The target was the gliding motility-associated C-terminal domain-containing protein of Flectobacillus.

Target sequence, possibly a single domain: MNTFTPNEDGINDFWDLSDITTSFPNASVKLFNRWGNEVFNTNDYASNPFKGIIDDKEVKSSTYYYVIEIRKDWPTLTGYLTVIK

Starting antibody Fv, with VH and VL each numbered sequentially: VH: EVQLVESGGGVVQPGRSLRLSCAASGFTFSKYVMHWVRQAPGKGLEWVAVILSDGNTKYYADSVKGRFTISRDNSKSTLYLQMNNLRAEDTAVYYCARDLGEQKRPIGPLPGDFAYWGQGTLVTVSS VL: QSVLTQPPSVSAAPGQKVTISCSGSSSNIGRTEVSWYQQLPGTAPKLLIYDDDERPSGIPDRFSGSKSGTSATLGITGLQTGDEADYYCGTYDFSAEALVFGGGTKLTVL

The predicted pose of the binder on its target:
């Protein structure tokens, strides 16, 4: 599911990538806003999941473009991630 | 001061072609997403096309897809709209519009905050 | 038929407040930012509100925007006769893969 609800109710409060990070803990995960600005970046997603916070502020409902590189020689995974508040 | 000046509008018969131009000044043209937006007489606004800052990534409204081509020449700070196989329903004032913010990379969801507009150029498609 | 639904017209007296609604869906307003435009008679549109509730430089604070769920609202307080115009909401629609506008709302100040 490429949608989550970071409202601290214990349900979908972060973007869950455990299907990737369990096997590939050093996958590169980046998010870009609609202007193409990189707003999130980590190589350790399990420790630093995206919780809908950018520059120490909770985001409003919006959609981001994700880029995930699991391994350098593999195709990049891309798509949209929607935050619902 | 940001300025956008459209030209190339006129009266044409159905099935013919026109090419619109938009001369831009007062900003770094190559950094911004550019759009065409049209407004039929007495009607609302309709988005037509967008071209991202790389000049290669383009999207079109379904109503014009396959007939219109958006392009840009960043060295001349000019946006273009090639309109082929024109129909009566293409009659409108065509506006050139610049998006609000600089696009850092040609990726992400489509931006669509039309911050600056030209005066528009009228295209009339009539028998 | 616009993807975004606005009332065709609203009216109020000078000095009063008016709101203009923009109803969308989970494929547009529910997922991404809304902008609002003012079009004075015989002129090009002008950006009033972006990012749901932000004003560009030069737009007075009597113009405000808000969003709840799949609907957005433009608020105008202290109405002036110069506010008579058409007002449009706009956003991206993920189902159509297109930028879309509401059908527009004519504001009359009487």
């Amino acid at each position: 599911m490429n949608t989550f609800t970071p409202n601290e109710d214990g349900i979908n409060d972060f973007w869950d990538l455990s299907d990737i990070t369990t096997s590939f803990p050093n996958a590169s995960v980046k998010l870009f806003n609609r202007w193409g600005n990189e707003v999130f970046n980590t190589n350790d997603y399990a420790s630093n999941p995206f919780k809908g916070i950018i520059d120490d502020k909770e985001v409003k409902s919006s959609t981001y473009y994700y880029v995930i590189e699991i391994r350098k020689d593999w195709p990049t995974l891309t798509g949209y991630l929607t935050v619902i508040k | 001061e940001v300025q956008l000046v459209e030209s190339g509008g006129g009266v044409v018969q159905p099935g013919r072609s026109l090419r619109l131009s938009c001369a831009a000044s007062g900003f770094t043209f190559s950094k911004y997403v550019m759009h065409w937006v049209r407004q039929a007489p007495g009607k609302g606004l309709e988005w037509v096309a967008v071209i991202l800052s790389d000049g290669n990534t383009k999207y079109y409204a379904d109503s014009v897809k396959g007939r219109f081509t958006i392009s840009r020449d960043n060295s001349k700070s000019t946006l273009y709209l090639q309109m082929n196989n024109l129909r009566a329903e293409d009659t409108a004032v065509y506006y050139c519009a610049r998006d609000l913010g600089e696009q850092k990379r040609p990726i992400g969801p489509l931006p669509g905050d039309f911050a600056y507009w030209g005066q528009g150029t009228l295209v009339t498609v009539s028998s | 038929q616009s993807v975004l639904t606005q009332p065709p017209s609203v009216s109020a007296a000078p000095g009063q407040k008016v709101t203009i609604s923009c109803s969308g869906s989970s494929s547009n307003i529910g997922r991404t930012e809304v902008s609002w435009y003012q079009q004075l008679p015989g002129t090009a549109p002008k950006l009033l509100i972006y990012d749901d509730d932000e004003r560009p430089s030069g737009i007075p604070d009597r113009f405000s925007g808000s969003k709840s769920g799949t609907s957005a609202t433009l608020g105008i307080t202290g109405l002036q006769t110069g506010d008579e115009a058409d007002y449009y909401c706009g956003t991206y629609d993920f189902s159509a893969e297109a930028l879309v506008f509401g059908g527009g709302t004519k504001l009359t100040v009487l």

All structures and changes in binding described here came from computation, and none was measured.

The first mutant combined G to S at position 101 and D to G at position 113 in CDR-H3 of VH with E to T at position 33 in CDR-L1 of VL. Predicted affinity fell sharply. VH G101 had only grazed target W35, but VH D113 and VL E33 had both formed salt bridges with target R34. The mutant could not be placed reliably, plausibly because that arginine had lost acidic partners. The starting sequence remained the working design.

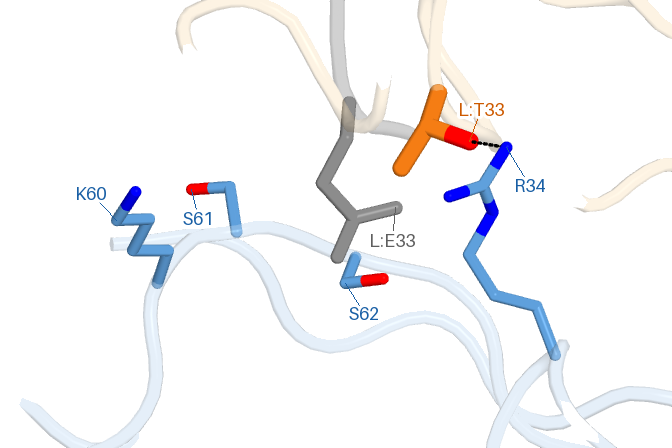
E to T at VL position 33 near target R34, K60 and S62, with the old side chain gray, the new one orange and target residues blue. Each close-up shows one of several predicted models, with close polar atoms joined by dashes; a bond that most other predictions lack is treated as absent in the text.

Changing D to N at position 99, G to R at position 101 and G to S at position 108, all in VH, left predicted affinity about level. VH N99 gave up the aspartate's contact with target W35, while VH R101 gained one, and VH S108 stayed marginal. These changes may have offset each other, and none was kept.

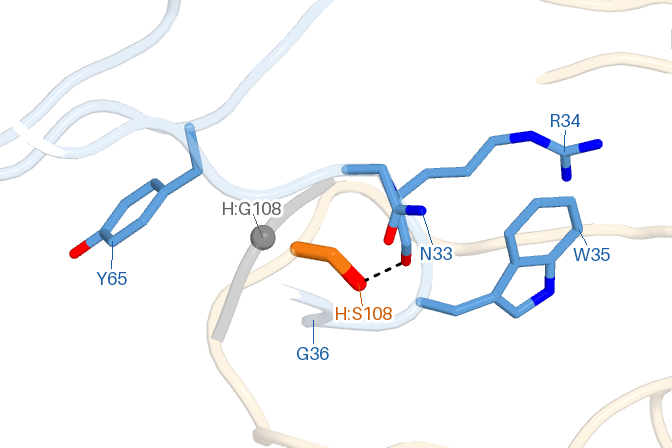
G to S at VH position 108, with target N33, R34, W35 and Y65.

I to M at position 107 and P to A at position 111 of VH were together computed to be favorable. The methionine lay against target F32 and Y65, as the isoleucine had, while the alanine touched target W35 less than the proline. Nearby, VH L110 took over from VH P109 against target R34, and the VH G108 backbone gained a hydrogen bond to target Y65. Removing a proline may have let the loop settle differently. This mutant became the working design.

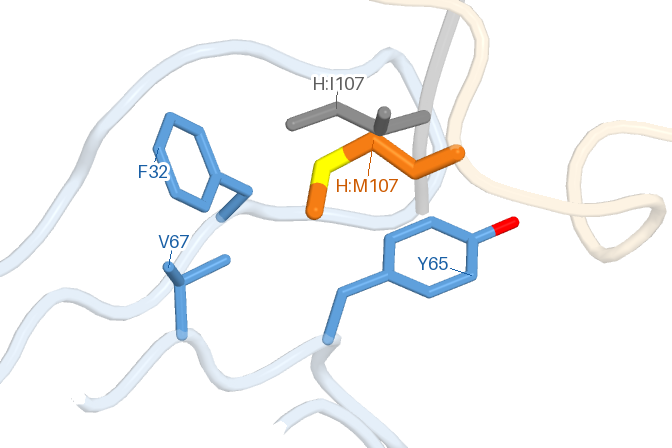
I to M at VH position 107, with target F32, Y65 and V67.

With L to V at both positions 100 and 110 of VH, the next mutant was expected to be a weaker binder. VH V100 gained contact with target W35. However, VH L110 had nestled among target R34, T63, Y65 and Y80, and the shorter valine made no lasting contact. The backbone hydrogen bonds from VH positions 108 and 110 to target Y65 also disappeared.

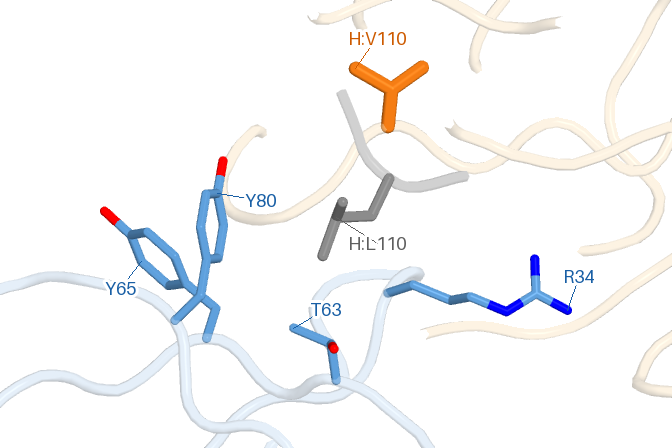
L to V at VH position 110, with target R34, T63, Y65 and Y80.

L to I at position 110 and D to M at position 113 of VH lowered predicted affinity greatly. The isoleucine preserved the leucine's contacts except that with target R34. The methionine rested against target R34 and W35 but could not replace the salt bridge, and VL D52 lost its own bridge to target K60. Lost charge pairing was a likely cause.

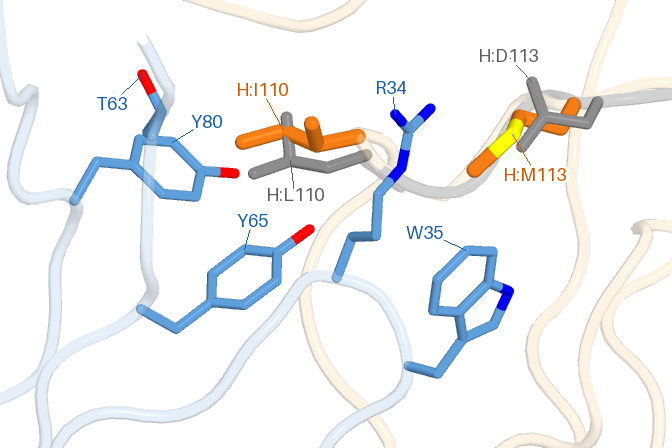
L to I at VH position 110 and D to M at VH position 113, with target R34, W35 and Y65.

P to L at position 109 and A to W at position 111 of VH, with F to W at position 94 in CDR-L3 of VL, were computed to be highly unfavorable. The original VH residues had only skirted the target, whereas VL F94 had leaned on target T63 and Y80. No dependable complex emerged, so crowding by the larger side chains remained a conjecture.

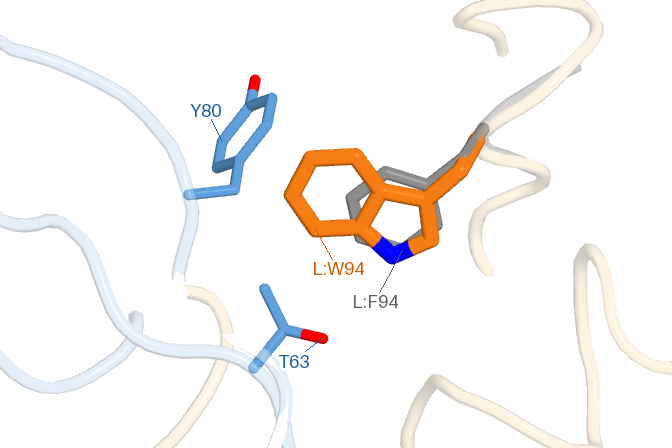
F to W at VL position 94, overlaid on the earlier design's pose, with target T63 and Y80.

Predicted affinity dropped steeply with R to Y at position 31 and F to L at position 94 of VL. In CDR-L1, VL R31 had hydrogen-bonded to target T63 and T82, adjoining the patch covered by VL F94. Altering both may have undermined this region, although the mutant's placement was too uncertain to tell.

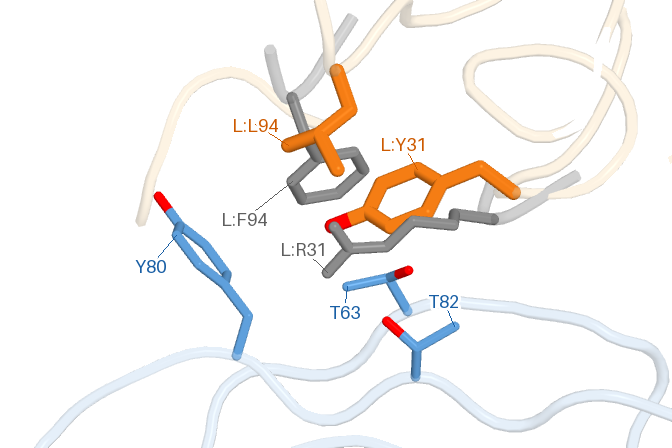
R to Y at VL position 31 and F to L at VL position 94, with target T63, Y80 and T82.

A mutant carrying L to Q at position 110 and G to W at position 112 of VH was expected to bind more weakly. The glutamine hydrogen-bonded to the backbone of target R34 but left target T63, Y65 and Y80, suggesting that a polar group suited this largely aromatic patch poorly. The tryptophan, like the glycine, hardly reached target R34.

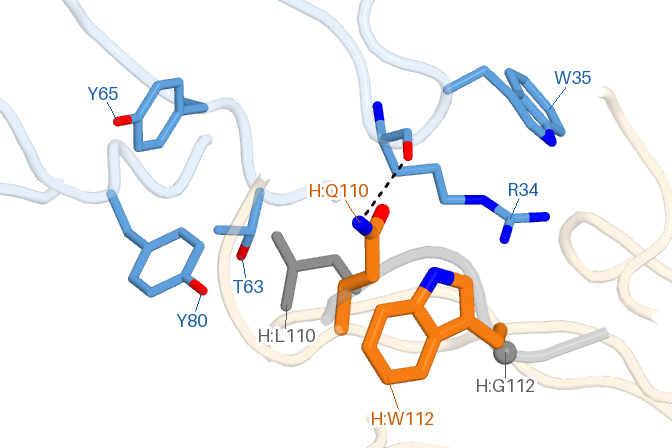
L to Q at VH position 110 and G to W at VH position 112, with target R34, T63, Y65 and Y80.

The pairing of P to I at position 109 with L to W at position 110 of VH was computed to be unfavorable. VH I109 engaged target R34 and Y65, but VH W110 lay almost clear of the target, perhaps too bulky for the leucine's site. New backbone hydrogen bonds to target Y80 and R34 apparently did not compensate for losing those to Y65.

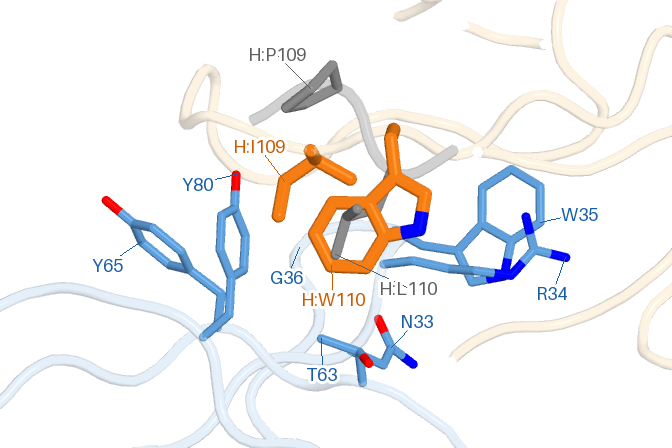
P to I at VH position 109 and L to W at VH position 110, with target R34, Y65 and Y80.

G to L at position 101 and E to I at position 102 of VH reduced predicted affinity. The leucine gained contact with target W35, and the isoleucine remained as peripheral as the glutamate. The contacts did not explain the decline.

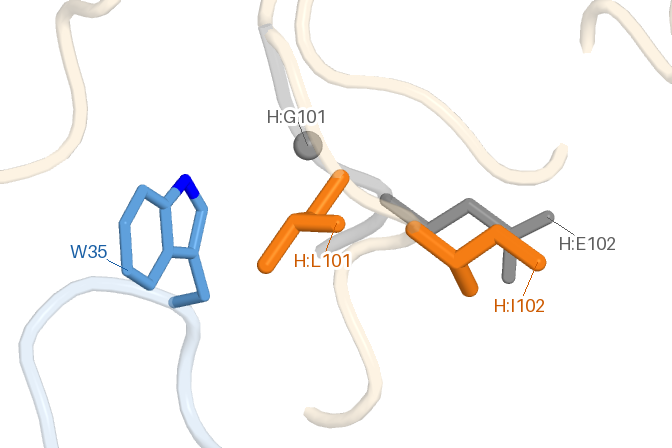
G to L at VH position 101 and E to I at VH position 102, with target W35.

E to L at position 102 and D to R at position 113 of VH gave what was expected to be a much weaker binder. No trustworthy arrangement was found. VH E102 had scarcely met the target, but the charge reversal replaced a salt-bridge partner of target R34 with a group likely to repel it.

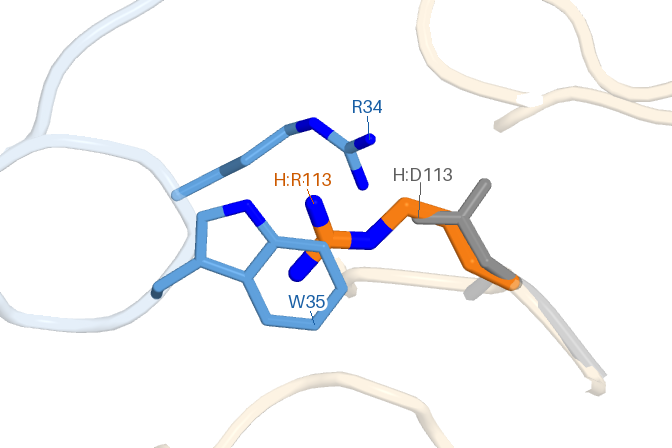
D to R at VH position 113, overlaid on the earlier design's pose, with target R34 and W35.

When L to V at position 110 of VH accompanied F to V at position 94 of VL, predicted affinity fell heavily. Both original residues had covered target T63 and Y80. Shortening them together probably left that surface poorly filled, though the mutant's binding mode was unresolved.

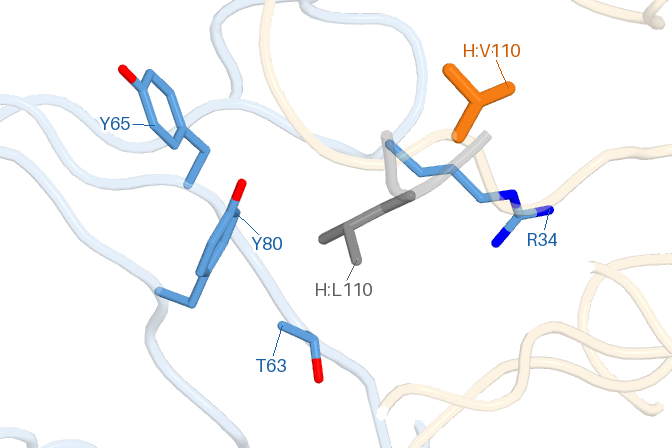
L to V at VH position 110, with target R34, T63, Y65 and Y80.

Predicted affinity rose with G to K at position 101, R to K at position 105 and M to L at position 107 of VH. VH K101 lay against target W35, and VH K105 kept the contact with target F32 while adding a backbone hydrogen bond to target G36. VH L107 reached target V67 as well as F32 and Y65, apparently fitting this hydrophobic patch more fully. The contributions could not be separated, and all three mutations entered the working design.

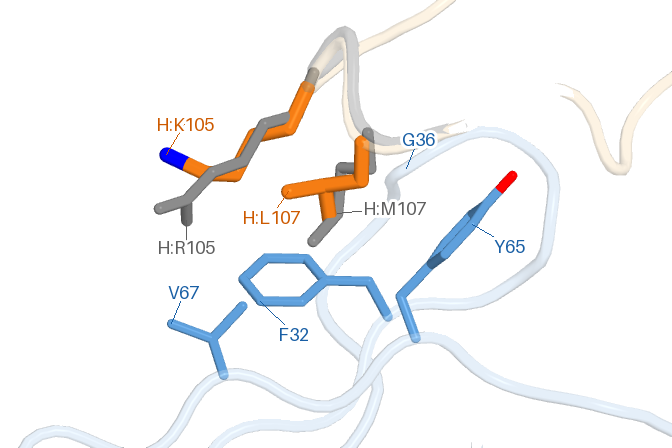
R to K at VH position 105 and M to L at VH position 107, with target F32, G36, Y65 and V67.

D to I at position 113 of VH, with G to E at position 30 and E to Q at position 33 of VL, was computed to be unfavorable. VH I113 still touched target R34 and VL Q33 hydrogen-bonded to it, but neither neutral residue could form the former salt bridge. This probably outweighed gains such as the contact between VL E30 and target I84.

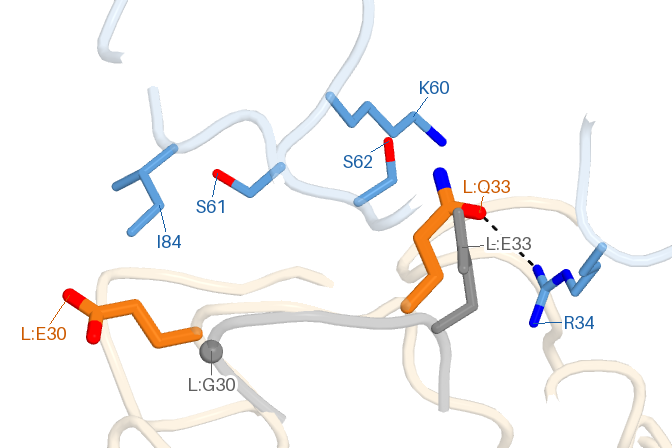
G to E at VL position 30 and E to Q at VL position 33, with target R34, S62 and I84.

Q to F at position 103 of VH and R to L at position 31 of VL were expected to weaken binding substantially. The phenylalanine gained contact with target W35. The leucine retained the backbone-mediated bonds to target T63 but lost the hydrogen bond to target T82, and VH K105 lost its bond to target G36. These polar losses may have contributed.

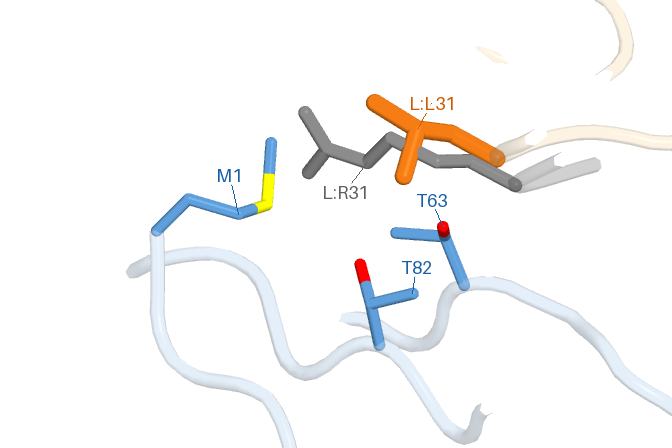
R to L at VL position 31, with target M1, T63 and T82.

The mutant with K to V at position 105 of VH and G to L at position 30 of VL was expected to be a stronger binder. The valine preserved contact with target F32 and the backbone bond to target G36. The leucine supplied a hydrophobic partner for target I84, which the glycine had only brushed. VL R31 also gained a hydrogen bond to target T3, and VL F94 reached target M1. Both mutations were carried into the working design.

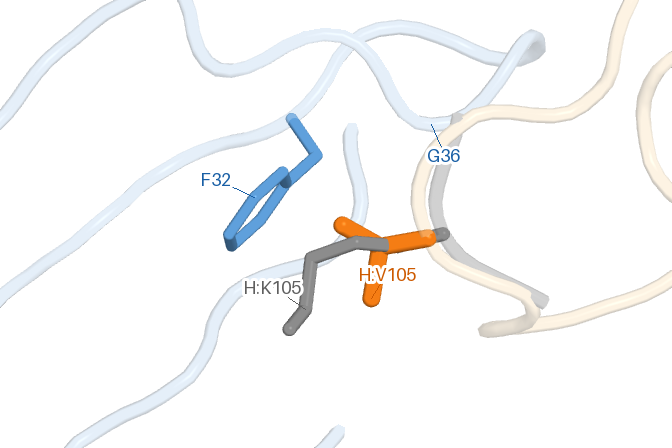
K to V at VH position 105, with target F32 and G36.

V to D at position 105 of VH and D to V at position 51 in CDR-L2 of VL were computed to be strongly unfavorable. VH D105 lost the contact with target F32, an unlikely partner for a carboxylate, and the backbone bond to target G36. VL V51 still touched target W35 but forfeited the salt bridge to target R34 and the hydrogen bond to target K60. Either mutation could have been responsible.

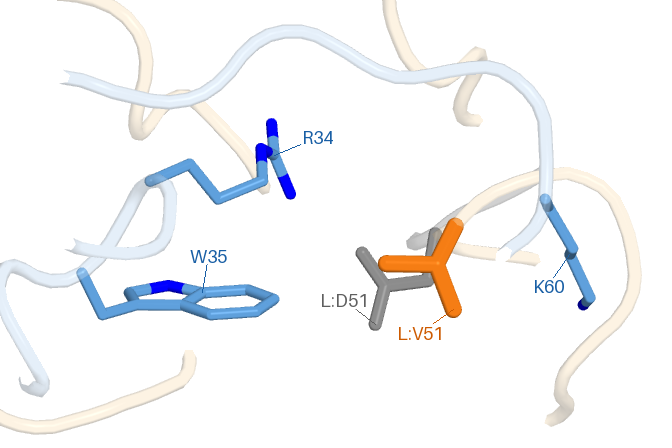
D to V at VL position 51, with target R34, W35 and K60.

K to V at position 104 and V to K at position 105 of VH made little difference to predicted affinity. VH V104 retained the lysine's contacts with target G36 and N37 and its backbone bond to target W35, suggesting that the charge was dispensable. VH K105 still met target F32, although the bond to target G36 lapsed. The working design was unchanged.

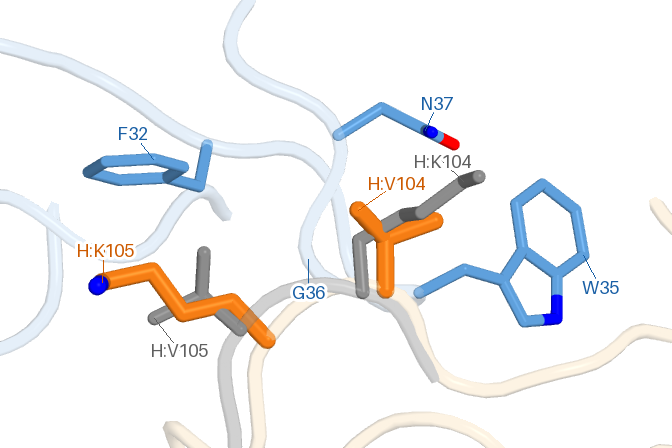
K to V at VH position 104 and V to K at VH position 105, with target F32, W35, G36 and N37.

The best design overall was therefore the sixteenth mutant, with a confidently modelled interface and a predicted affinity far above the starting value. It had acquired K101, V105, L107 and A111 in VH and L30 in VL.

Final sequence: VH: EVQLVESGGGVVQPGRSLRLSCAASGFTFSKYVMHWVRQAPGKGLEWVAVILSDGNTKYYADSVKGRFTISRDNSKSTLYLQMNNLRAEDTAVYYCARDLKEQKVPLGPLAGDFAYWGQGTLVTVSS VL: QSVLTQPPSVSAAPGQKVTISCSGSSSNILRTEVSWYQQLPGTAPKLLIYDDDERPSGIPDRFSGSKSGTSATLGITGLQTGDEADYYCGTYDFSAEALVFGGGTKLTVL

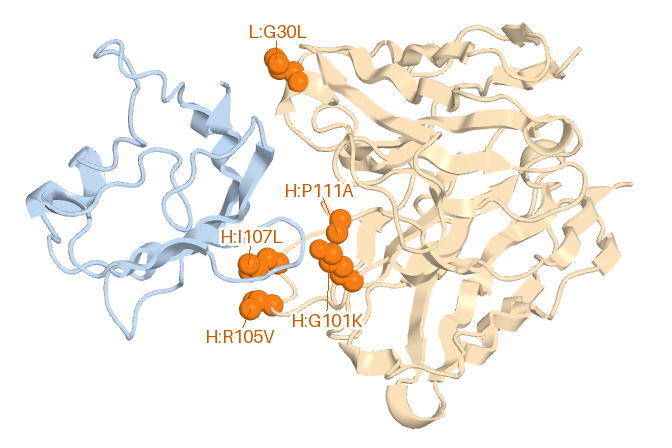
The whole final complex, with the target pale blue, the binder pale orange and side chains that differ from the start as orange spheres.

The predictions favored surrounding target R34 with acidic side chains at VH position 113 and VL positions 33 and 51, with VL D52 nearby to pair with target K60. They also favored well-fitted hydrophobic residues: VH L107 against target F32, Y65 and V67, VH L110 and VL F94 over target T63 and Y80, and VL L30 beside target I84. VL R31 supplied hydrogen bonds around target T3 and T63. VH positions 104 and 105 bonded through their backbones to target W35 and G36, and each accommodated lysine or valine.

Because mutations were always combined, these preferences remained inferences. The predictions argued against removing or reversing the charges around target R34, replacing VH L110, VL R31 or VL F94, placing aspartate at VH position 105, or relying on extra hydrophobic contact with target W35 to make up for losses elsewhere.